Nanobody variants against ribonuclease VapC

The target is ribonuclease VapC from Verrucomicrobiota: MIGCLLDTGPLVTLLDRAEPEHASVSNFLSHFQGYRLLTTGAVITEAFHFLSDVREGPERLVSFLAESATEVYDAFGPAALSTAARLMAKYADRPMDFADATLVWLAEQTGTDRVLTLDRRGFRAYRFGRSRRFHLVLDA

The starting nanobody, numbered sequentially along its chain, is: QVQLQESGGGLVQAGGSLRLSCAASGNIRYIFFMGWYRQAPGKEREFVAAISYDGITNYADSVKGRFTISRDNAKNTVYLQMNSLKPEDTAVYYCASLLGAYWGQGTQVTVSS

All structures and binding changes here are computed predictions, not laboratory measurements.

The first variant combines F32Y and G100Y. Binder Phe32 rests against target Leu15, Arg60, Ser63 and Phe64, while Gly100 has no stable partner. The pair reads as a non-event for predicted binding, so the start remains the working design. Tyr32 hydrogen-bonds to the target's Leu14 backbone and Tyr100 to its Gln33, but binder Asp54 loses bonds to target Arg17 and His22, perhaps cancelling the gains.

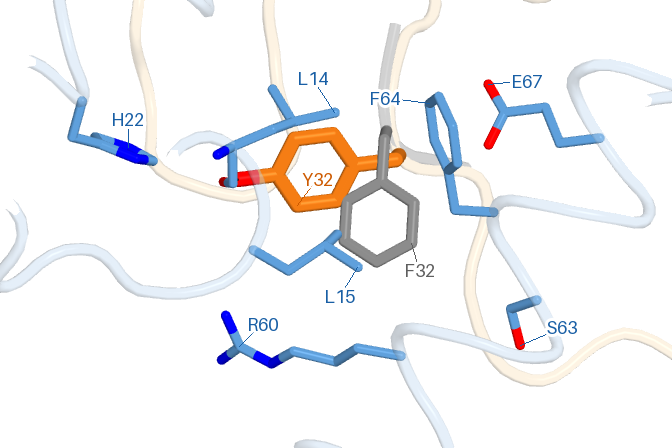
F32Y, with the old side chain gray, the new one orange, and target residues including Leu14, Leu15 and Phe64 blue. Throughout, dashed lines are the polar contacts of just the one model drawn; the discussion ignores those that don't recur across predictions.

Next come Y30I, I31L and F33L. Binder Tyr30 hydrogen-bonds to target Glu56 and lies along Glu59, Arg60 and Ser63; Ile31 grazes target Glu67; Phe33 covers target Leu14, Ser26, Leu29 and Ser30. The trio seems to enhance predicted affinity and becomes the working design. Ile30 keeps target Arg60 and Ser63, Leu31 meets Glu67, and Leu33 keeps only Leu29. Binder Tyr53 now reaches target Arg60, and binder Ser97 hydrogen-bonds to Glu67. Trimming two rings may let neighbouring loops settle closer, though no single mutation can be credited.

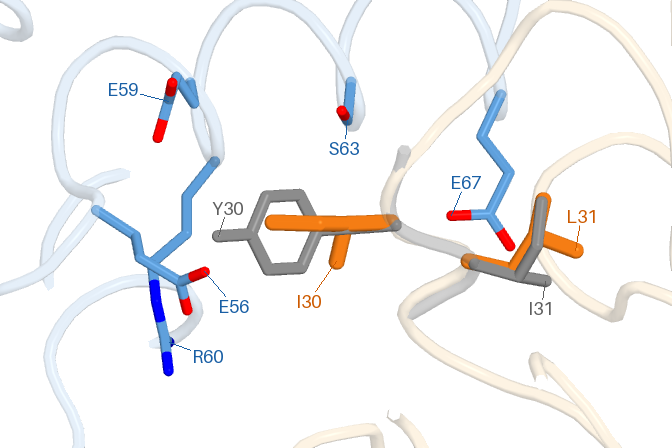
Y30I and I31L beside target Glu56, Arg60, Ser63 and Glu67.

L31Y, Y53N and I56W change the binder residues touching, respectively, target Glu67, Arg60 and the helical patch of His22, Ala23 and Ser26. This variant is predicted to be a strongly affinity-reducing change. It cannot be placed reliably on the target, so contacts offer no explanation.

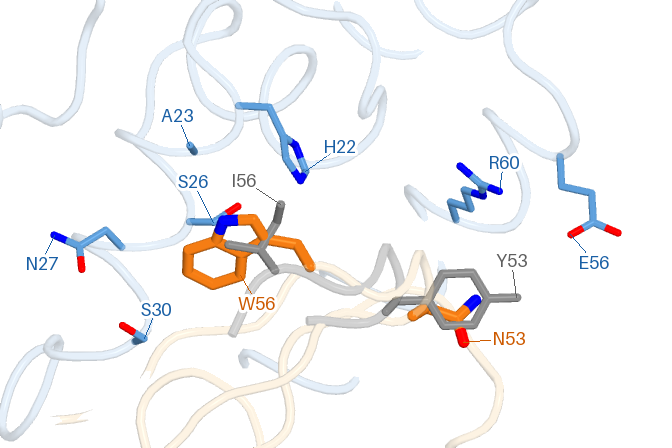
I56W and Y53N near target His22, Ala23, Ser26 and Arg60.

D54W and I56V alter binder Asp54, which forms a salt bridge with target Arg60 and touches Arg17 and His22, and binder Ile56 on the adjacent patch. With both in place, modelled binding is much weaker than for the working design. Trp54 keeps the same neighbours without the salt bridge, and Val56 only brushes target His22 and Ala23. Losing an acid beside two arginines and shortening a hydrophobic contact may both contribute.

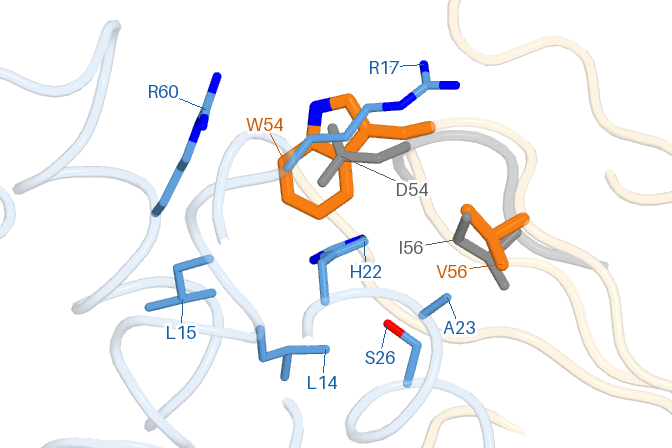
D54W and I56V with target Arg17, His22, Ala23 and Arg60.

R29K and L98Y replace binder Arg29, salt-bridged to target Glu56 and Glu59, and binder Leu98, which sits against target Ser30. At a glance, the pair seems to hurt predicted binding. Lys29 touches Glu59 but forms neither bridge, and Tyr98 lies on target Phe64, Glu67 and Ser68. Lysine keeps the charge but probably cannot span two acids as arginine's broad guanidinium group does.

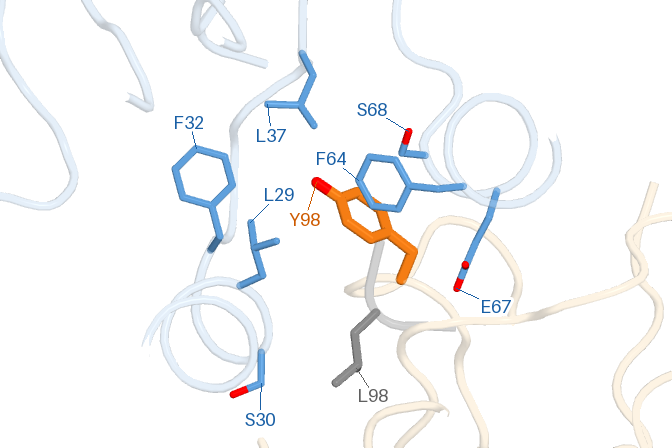
L98Y among target Ser30, Phe64, Glu67 and Ser68.

I28V shortens a binder side chain resting on target Ser63, Ala66 and Glu67, while Y53W enlarges the ring against target Arg60. Together they are a large loss for predicted binding. Trp53 gains a hydrogen bond to the target's Leu14 backbone, but Val28 has no lasting contact, and binder Arg29 and Ile30 lose interactions too. The changes may loosen CDR1 from the target helix.

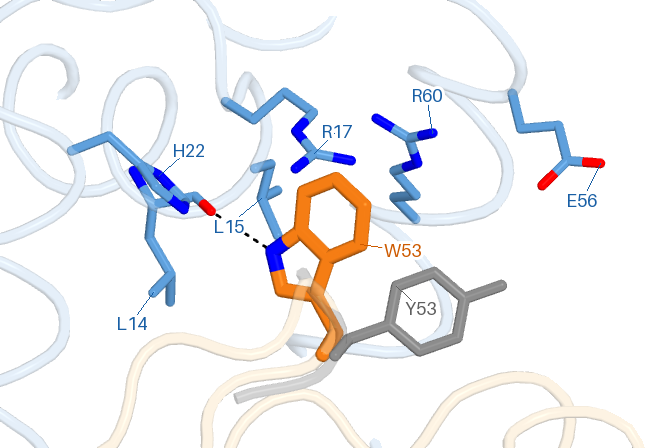
Y53W near target Leu14, Arg17, His22 and Arg60.

R29L removes the arginine bridging target Glu56 and Glu59, and S52P replaces a serine that skims target Ser26. The combination seems to diminish computed affinity sharply. Binder Leu29 still touches Glu59 but cannot pair with its charge, and Pro52 only skims target Ser30. The lost salt bridges are a likely cause, although proline may also distort CDR2.

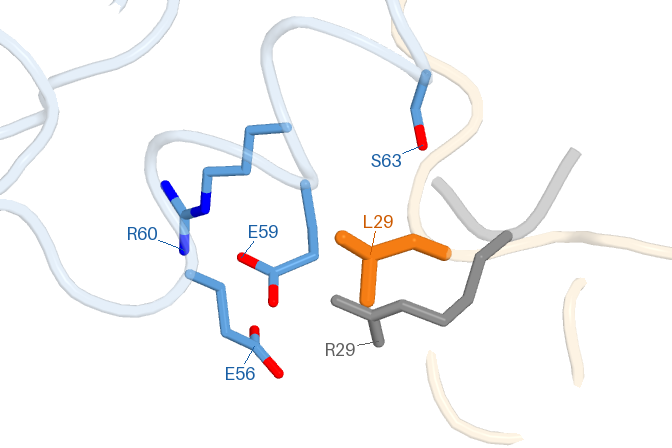
R29L facing target Glu56 and Glu59.

L31I and I56L swap isomers at binder Leu31, against target Glu67, and binder Ile56, against target His22, Ala23 and Ser26. In the modelled complex, this is an affinity-reducing change. Ile31 retains its contact, whereas Leu56 keeps only Ala23, suggesting that this patch prefers isoleucine's branching.

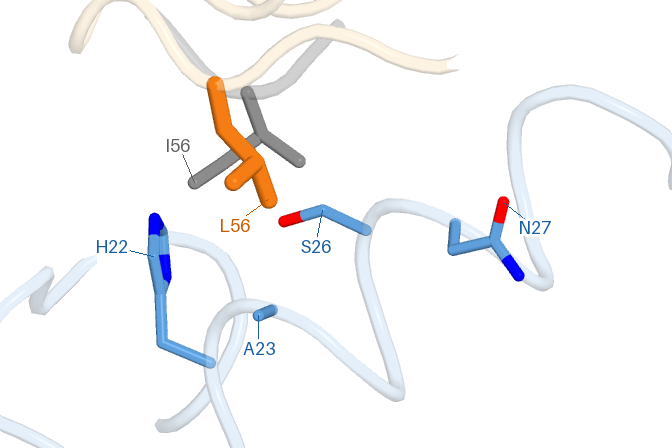
I56L along target His22, Ala23, Ser26 and Asn27.

L31F and F32M replace binder Leu31, on target Glu67, and binder Phe32, on target Leu15, Arg60 and Phe64. With these in place, predicted binding is stronger than for the working design, and both are carried forward. Phe31 makes only glancing contact. Met32 nestles against target Leu14, Leu15 and Arg60 and keeps a backbone hydrogen bond to Glu67. Binder Leu33 gains target Leu14, while binder Ile30 and Tyr53 gain target Glu56. Flexible methionine may fit these leucines better than a rigid ring, though its effect is not isolated.

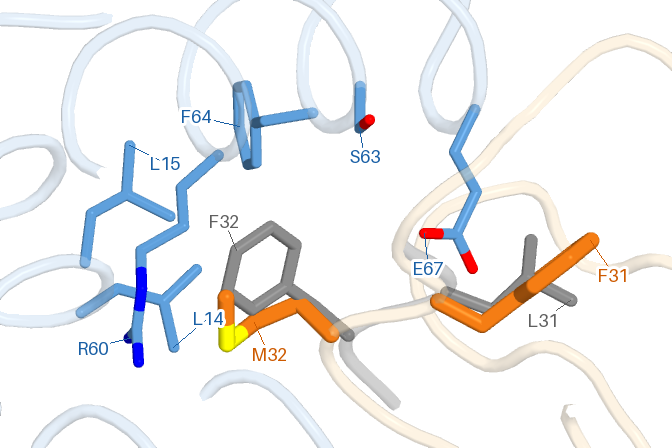
F32M and L31F with target Leu14, Leu15, Arg60 and Glu67.

I30A, L99Q and G100S come together. Binder Ile30 lies along target Glu56, Glu59 and Arg60, Leu99 covers target Phe64 and Glu67, and Gly100 grazes target Glu67 and Ser68. The set amounts to a large loss for predicted binding. No dependable bound arrangement emerges, so blaming the removal of two hydrophobic side chains is only a guess.

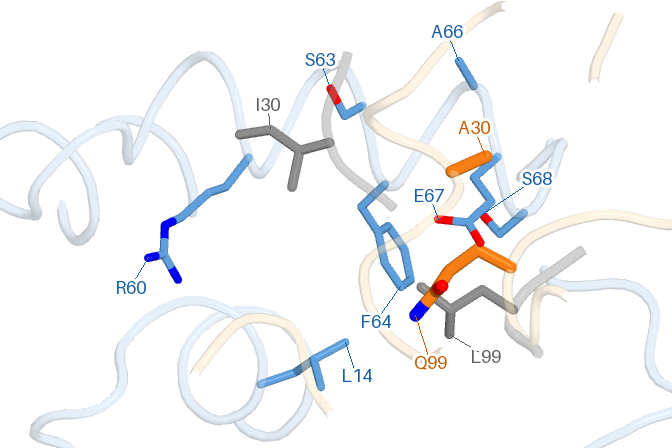
L99Q and I30A, laid onto the earlier design's pose, near target Arg60, Phe64 and Glu67.

I28V is now paired with Y53K. Binder Ile28 contacts target Ser63, Ala66 and Glu67, while Tyr53 hydrogen-bonds to target Glu56 and leans on Arg60. The pair seems to diminish predicted affinity greatly. Val28 keeps its partners this time. Lys53 forms a salt bridge with Glu56, but binder Arg29 loses its own, and the new charge sits near target Arg60. Competition and repulsion are plausible causes.

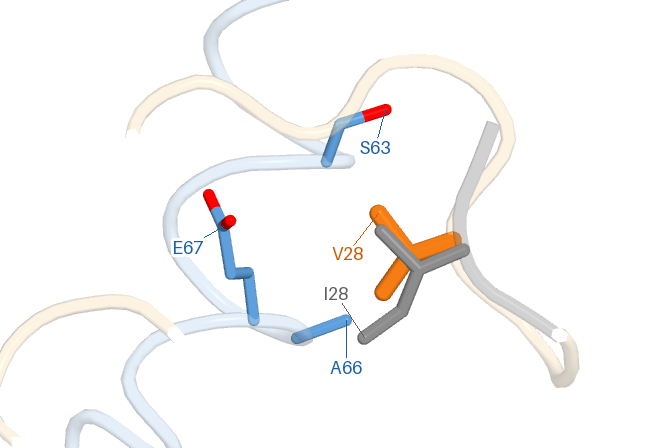
I28V against target Ser63, Ala66 and Glu67.

Y53P removes the same tyrosine from target Glu56 and Arg60, and T57V changes a threonine that hardly reaches target Asn27. The variant is computed to be strongly affinity-reducing. Pro53 only brushes Arg60, and Val57 has no consistent partner. Proline probably lacks the reach to replace tyrosine's ring and hydroxyl.

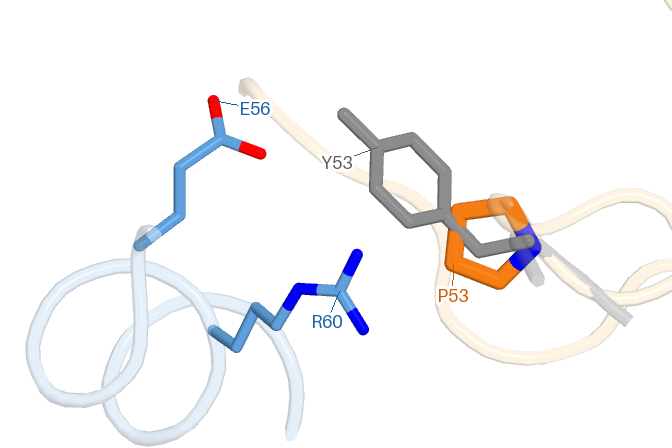
Y53P beside target Glu56 and Arg60.

I30V and L99I are conservative mutations of binder Ile30, along target Glu56, Glu59 and Arg60, and binder Leu99, on target Phe64 and Glu67. With them, binding is expected to be weaker than for the working design. Val30 makes only faint contacts, and Ile99 shifts to target Phe32, Leu37 and Ser68. Side-chain length and shape may matter here as well as hydrophobicity.

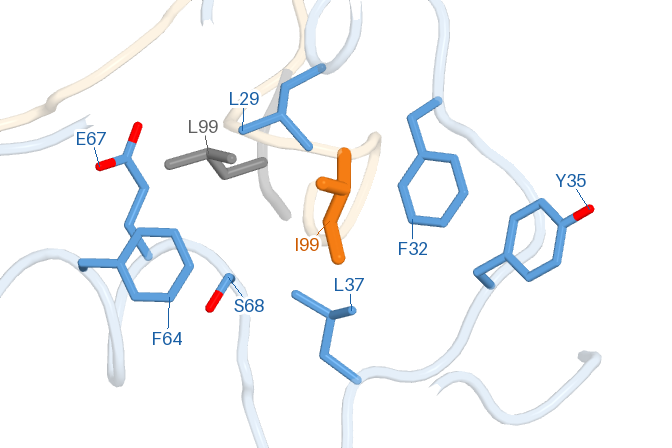
L99I among target Phe32, Leu37, Phe64 and Ser68.

I28P, T57P and L98N affect all three loops. Binder Ile28 rests on target Ser63, Ala66 and Glu67, Thr57 skims target Asn27, and Leu98 touches target Ser30, with a backbone hydrogen bond to Gln33. In brief, the trio seems to hurt predicted binding badly. The variant's placement is too uncertain to read contacts from, though two prolines could strain the loops.

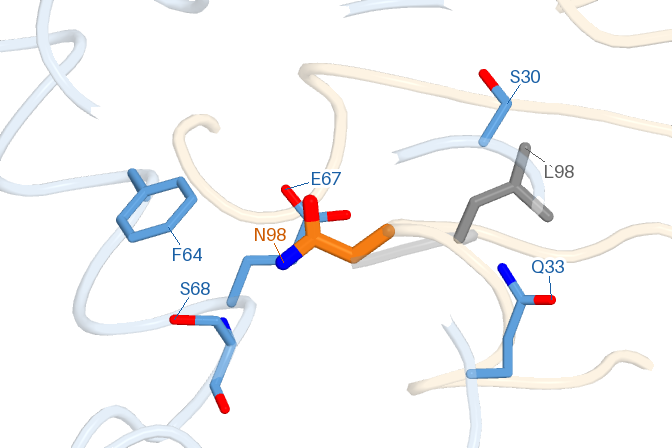
L98N near target Ser30, Gln33 and Phe64.

R29P and L33F replace binder Arg29, paired with target Glu56 and Glu59, and binder Leu33, on target Leu14 and Leu29. The result is a large loss for modelled binding. Phe33 regains its starting contacts, while Pro29 forms no salt bridges. The missing bridges are a likely cause, as with the other Arg29 replacements, but the restored ring may contribute.

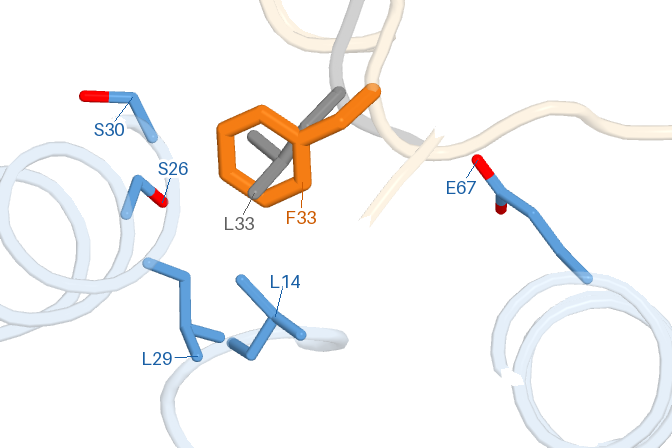
L33F with target Leu14, Ser26, Leu29 and Ser30.

The best design overall carries Y30I, I31F, F32M and F33L and is predicted to bind far better than the start: QVQLQESGGGLVQAGGSLRLSCAASGNIRIFMLMGWYRQAPGKEREFVAAISYDGITNYADSVKGRFTISRDNAKNTVYLQMNSLKPEDTAVYYCASLLGAYWGQGTQVTVSS

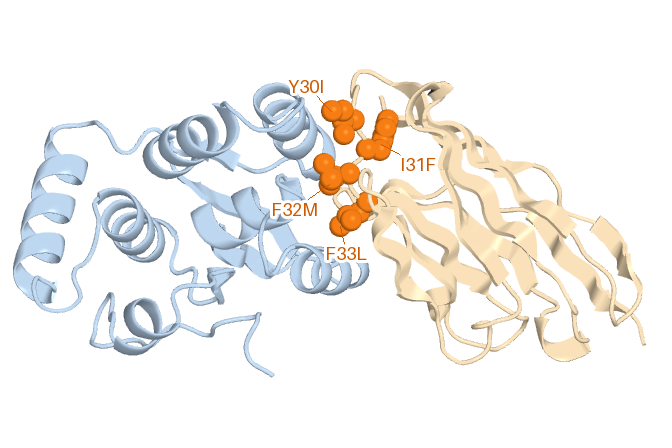
The final complex, with the target pale blue, the binder pale orange and side chains differing from the start as orange spheres.

Against this target, the predictions favor medium-sized hydrophobic side chains in CDR1. Binder Ile28 and Ile30 lie along the target stretch from Glu56 to Glu67, while binder Met32 and Leu33 cover target Leu14, Leu15 and Leu29. Binder Ile56 suits the target's His22 to Ser26 patch, and binder Leu98 and Leu99 suit target Ser30 and Phe64, respectively.

They also favor matched polar groups: binder Arg29 for target Glu56 and Glu59, Asp54 for target Arg60, and Tyr53 across target Glu56 and Arg60. Binder Tyr37, Asn58 and Ser97 add hydrogen bonds to target Gln33, His31 and Glu67, respectively. The predictions argue against replacing binder Arg29, Tyr53, Asp54 or Ile56, shrinking Ile28 or Ile30, and introducing loop prolines. Because every variant combines mutations, these preferences for individual positions remain inferences.